Q: A lone phenylalanine sits among the aliphatic and charged side chains of a helical site on the target, a DUF1707 domain-containing protein from Dactylosporangium. What does a minibinder need there?

Target: MVGMSMDRPDMRISDAERELVVAQLNAAVAEGRLTLAEFEERVDGVLRSRTYGEVEPYVGDLPQSGPVAAPEQLEIRNQSSSLKRVGRWTVPRRLLISTRAGSVKLDFTDAQFTTQLVEVRLEARSSSIDLVLPRGATADIDSIAPHASSLKQKVPAAYDAPGSGVVFRISGEVRSSSVRVRYQRRFWRWRW

Starting binder: ERNFTPEEKRELERLGREFAKTGDLEGLRKFFRILKQVTNEELVLKYINLMTEYIIERIRLEN

Structure prediction before any mutation:
Amino acid sequence: MVGMSMDRPDMRISDAERELVVAQLNAAVAEGRLTLAEFEERVDGVLRSRTYGEVEPYVGDLPQSGPVAAPEQLEIRNQSSSLKRVGRWTVPRRLLISTRAGSVKLDFTDAQFTTQLVEVRLEARSSSIDLVLPRGATADIDSIAPHASSLKQKVPAAYDAPGSGVVFRISGEVRSSSVRVRYQRRFWRWRW
Amino acid sequence: ERNFTPEEKRELERLGREFAKTGDLEGLRKFFRILKQVTNEELVLKYINLMTEYIIERIRLEN
């Protein structure tokens, strides 16, 4: 139901809106909300429909299709390597960091965020993870399950410092690893 | 777990292209009839995505 208004059910849908409806149906079958037979029937109905009112029954019980309505997720896989992400990169709502026998540094200070809540899931073994947050950001690491690991949070927890900054909710399992969540250091102390 | 034969793959692609050119809903129904015979969920979703592209192409041609 891509921006359709039921205030005007007799209004004709545009070709662009019909495309979005078909994409909505496609996403629904991929998510298991529709069977193959239901997808076929609804596509057939949408292709024969002319107005918002005629289309609505085929999509009214489905989530609205949007650009990336499925989980926005970036997966970072690292094995036996040193991986760094810095500068202007786009940070989606969800990050999955999988690392074995390596190091991962993610610098968020110049990053572009799509949400005010970033969910970070860690799957780490024998690794070092360094998350550099922008000033004003907070983090919650209570949901990390450590095993023989060191966790250091050098930024305020969200529950201790409510504000308008991005909140990082960090979870997952870490084994024989170190995880640090911090702000950027000042430049005349850059030797660290 | 039943996969597509090479003949079935060619027919699905042919039916998709024909639908994009003509808009014939019977070809679309035949496409789905072939798809319903396959139990490999990943392959079924792959071809649903392909047909979605052809449907969108058809919508654009009717402009």

A: The binder starts with its second and third helices against that phenylalanine, F39, and the surrounding target surface. All structures and binding effects described here are computed predictions, not laboratory measurements. Each step is compared with the parent sequence, the best design up to then.

Q: What does F19->L do in the binder's first helix?

A: Predicted affinity falls, so F19 stays. Its ring rests on target L47, whereas leucine finds no lasting partner, probably for lack of reach. Binder K36 also loses touch with target A37.

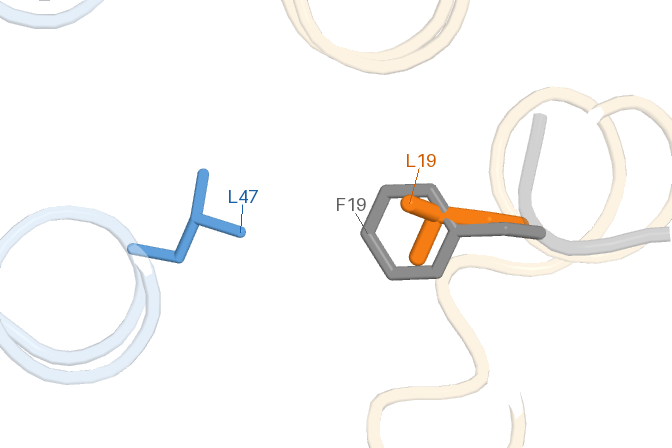
F19->L beside target L47, with the old side chain gray, the new one orange and the target blue. Dashes in these pictures mark polar contacts in a single prediction; the description keeps to bonds found in a majority of the models.

Q: And K21->R/F32->M/N49->A?

A: The trio comes out behind in the prediction and is dropped. Position 21 is off the interface, and M32 meets target L36, F39 and E40 as phenylalanine does. Binder positions 49 and 52 lose their hydrogen bonds to target N26, and nearby nonpolar contacts rearrange. This step cannot single out one substitution as the cause.

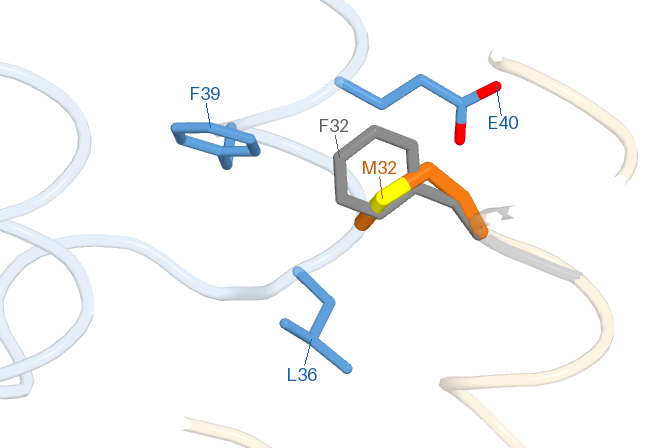
F32->M with target L36, F39 and E40, the old binder overlaid on the new pose.

Q: What about L35->E in the second helix?

A: Predicted affinity falls sharply, and leucine is kept. L35 lies against target L36, where a carboxylate would plausibly be costly to bury. The variant has no reliably modelled placement, so its contacts are unknown.

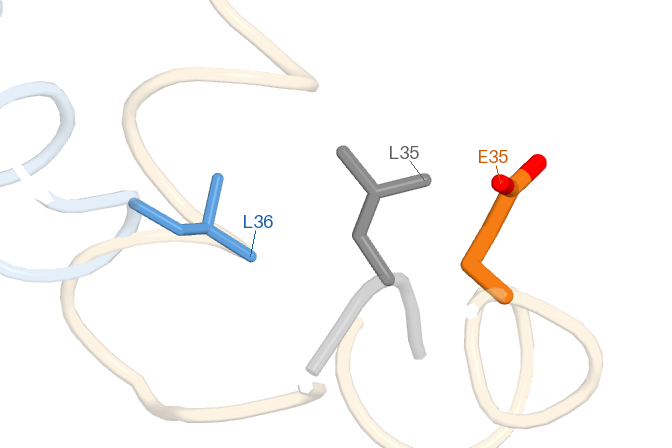
L35->E near target L36, the variant overlaid on the earlier pose.

Q: How does L25->M/E41->R/E62->S fare?

A: It comes out ahead in the prediction and becomes the parent sequence. The binder shifts, and position 25 trades target R48 for D44. R41 donates a hydrogen bond to the backbone of target A30, where glutamate has no stable contact, while position 62 stays unengaged. Any of the substitutions might contribute.

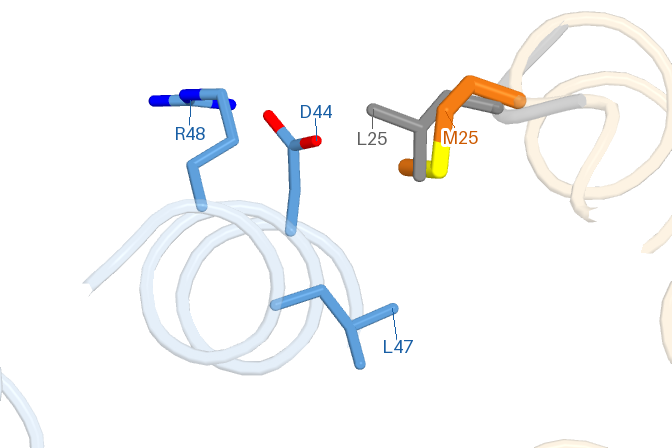
L25->M with target D44, L47 and R48.

Q: Then R41->Q, early in the third helix?

A: Predicted affinity holds about level, and R41 remains. Glutamine gives up the bond to target A30, and binder N63 loses its bond to target D15, suggesting that neither is decisive.

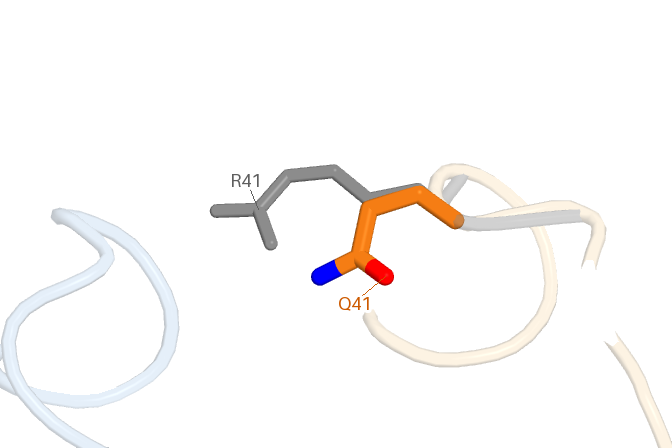
R41->Q, the old binder overlaid on the new pose, with no target residue near enough to draw.

Q: What comes of I48->V, further along that helix?

A: Predicted affinity rises, and V48 is carried forward. Isoleucine touches target V29, L36 and F39; valine keeps only F39, while binder L45 now reaches target V29. Being a carbon smaller may let the helix settle more comfortably against this nonpolar patch.

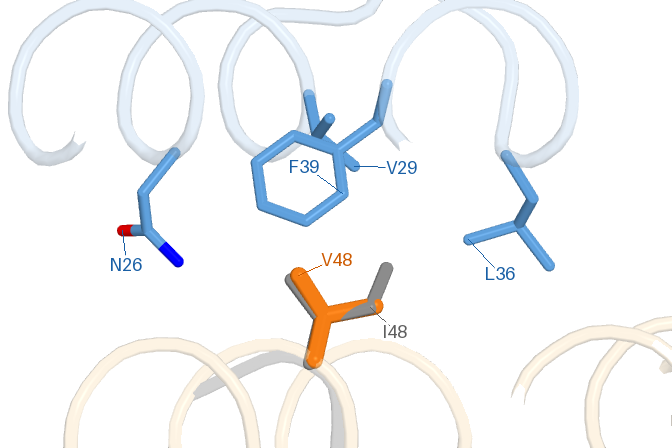
I48->V with target N26, V29, L36 and F39, the old binder overlaid on the new pose.

Q: And I56->K?

A: The prediction is essentially unchanged, so the parent sequence stands. Either side chain leans from the third helix onto target E19. Despite its opposite charge, lysine forms no steady salt bridge there.

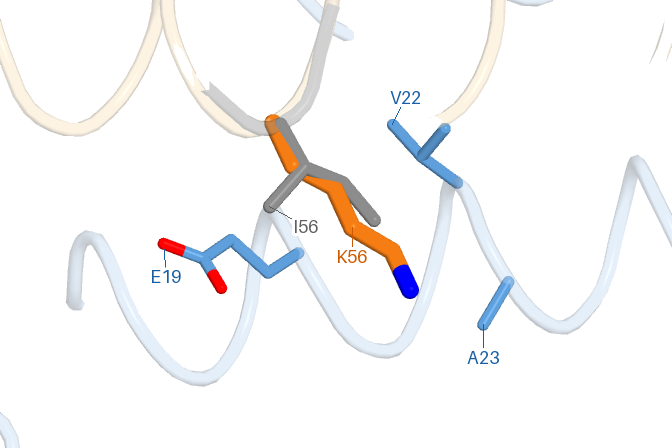
I56->K with target E19, V22 and A23.

Q: What does R58->Y do?

A: It roughly ties in the prediction and is not kept. Neither arginine nor tyrosine engages the target from this third-helix position.

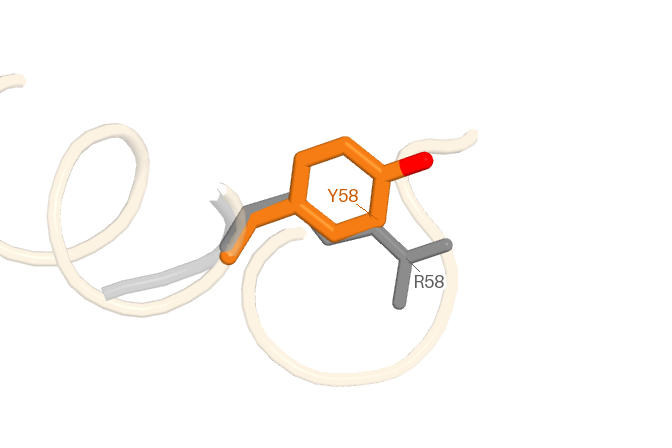
R58->Y, the old binder overlaid on the new pose, with no target residue near enough to draw.

Q: What about reversing a charge with K46->E?

A: Predicted affinity hardly moves, and K46 stays. This third-helix residue has no lasting target contact with either charge, which probably explains the indifference.

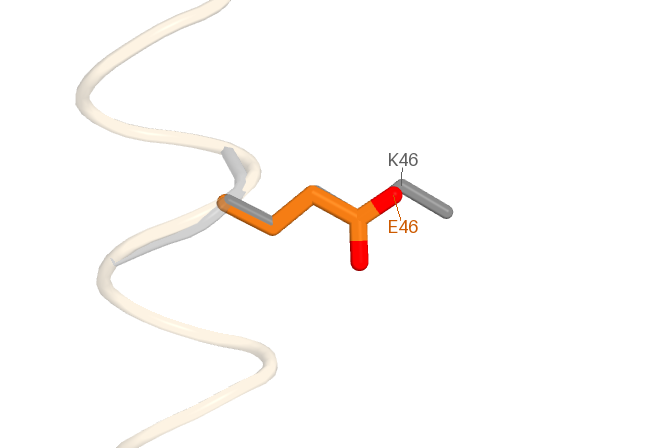
K46->E, with no target residue near enough to draw.

Q: And the double reversal K36->E/K46->E?

A: The pair finishes about even in the prediction, and neither is adopted. Binder position 36 loses its salt bridge to target E40 and its contact with A37, but still touches target L36. Position 46 stays free, and binder V48 gains target V29. The salt bridge seems dispensable, as solvent-exposed ones often are.

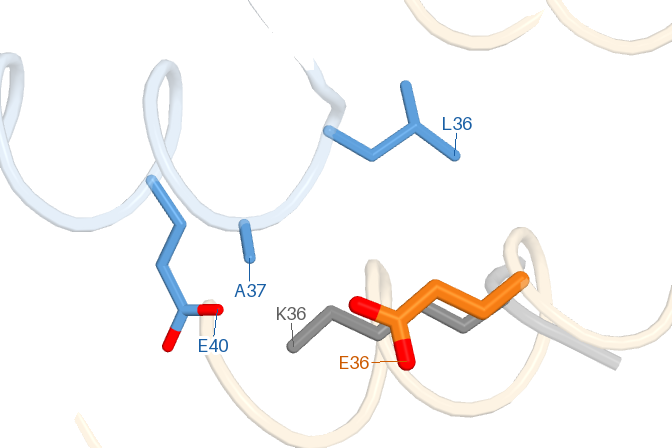
Binder K36->E with target L36, A37 and E40.

Q: How does F32->M/I56->K turn out?

A: Predicted affinity rises, and both enter the parent sequence. M32 keeps target L36 and F39 but leaves E40, while K56 lies against target E19. Binder L28 gains target V43, binder V48 gains target V29, and binder K36 loses its salt bridge.

Since I56->K alone is neutral on the same parent sequence, methionine likely drives the gain, perhaps helped by the lysine. Its flexibility may let its neighbours fit closer. F32->M also belongs to the earlier losing trio, so its value appears to depend on the accompanying residues.

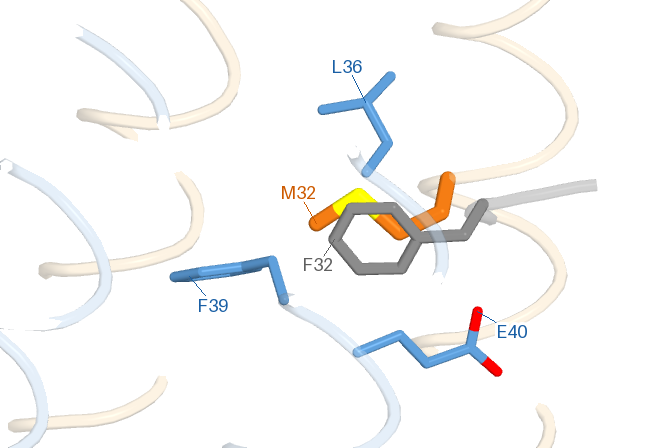
F32->M with target L36, F39 and E40.

Q: What about E7->A/L45->I?

A: There is little predicted difference, and the parent sequence is retained. Position 7, in the first helix, is off the interface. I45 keeps target A30 but lets go of V29, and binder K36 leaves target A37; these losses are apparently tolerable.

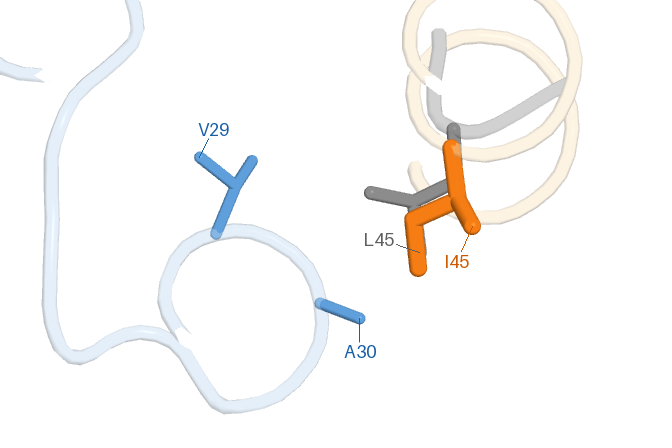
L45->I with target V29 and A30.

Q: And L28->I/R41->E?

A: This comes out far behind in the prediction and is discarded. I28 loses target V43, and E41 cannot replace arginine's hydrogen bonds to the backbone of target V29 and A30. The binder shifts, parting its K36 from target A37 and its I55 from target L47, and breaking its T52 bond to target N26.

Isoleucine's branching near the backbone may fit poorly, and glutamate may be repelled by the target's carbonyl oxygens. Their separate shares are unknown, and the starting binder does dock with E41.

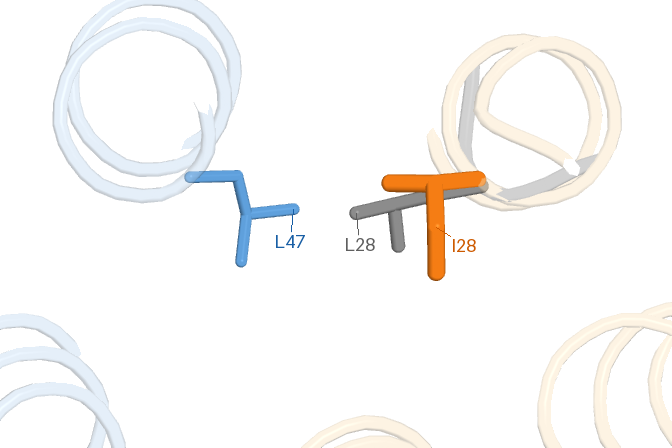
L28->I with target L47, the old binder overlaid on the new pose.

Q: What happens with the reversion M25->L?

A: Predicted affinity falls, so M25 stays. Both residues touch target D44; binder V48 loses target V29, while binder N63 settles against target D15. These contacts do not clearly explain the drop, but the result suggests that methionine contributes to the earlier gain from L25->M/E41->R/E62->S.

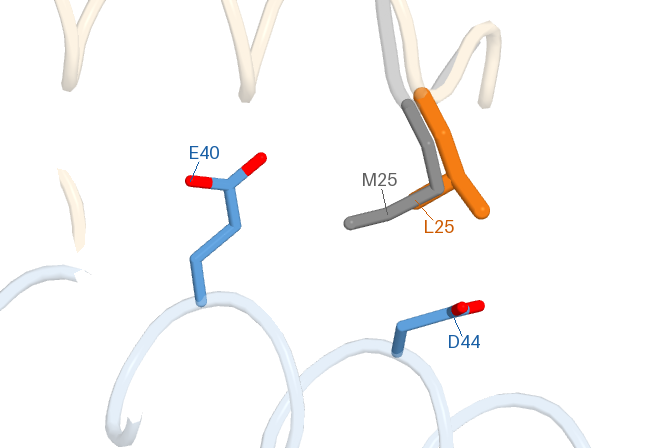
M25->L with target E40 and D44.

Q: And E1->D/N49->A?

A: It draws about level in the prediction and is not adopted. Position 1 sits in a loop without target contacts. A49 only grazes target N26, and the hydrogen bonds from binder positions 49 and 52 disappear. They appear optional here, so their loss alone may not explain the earlier setback involving N49->A.

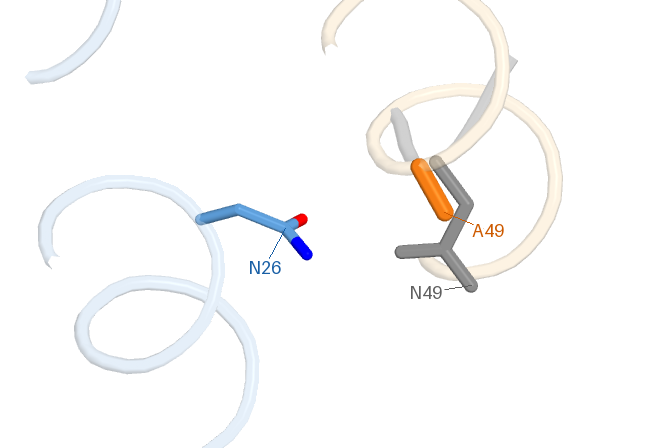
N49->A beside target N26.

Q: Which design is best overall?

A: The one carrying L25->M/F32->M/E41->R/I48->V/I56->K/E62->S. It comes out far ahead of the start in the prediction, with a confidently modelled interface.

Final binder: ERNFTPEEKRELERLGREFAKTGDMEGLRKFMRILKQVTNRELVLKYVNLMTEYIKERIRLSN

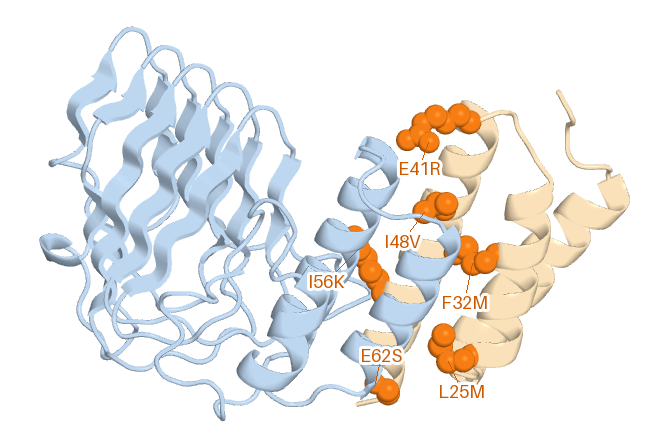
The final complex, target pale blue and binder pale orange, with side chains that differ from the start as orange spheres.

Q: What does this target want from a binder?

A: The predictions favor well-fitted nonpolar side chains over target V29, L36, F39, V43 and L47. On the binder, that means a small valine at 48, a flexible methionine at 32 in this setting, and an aromatic ring at 19, supported by L28, L45 and I55. Methionine is also preferred to leucine at binder position 25, beside target D44.

Toward the binder's end, I59 and R60 meet target E19, though neither is varied. The polar links from binder K36, R41, N49, T52 and N63 can be lost with little predicted cost, and binder positions 1, 7, 46 and 58 tolerate the substitutions tried. The changes to avoid are glutamate at 35, shrinking F19 to leucine, and pairing isoleucine at 28 with glutamate at 41.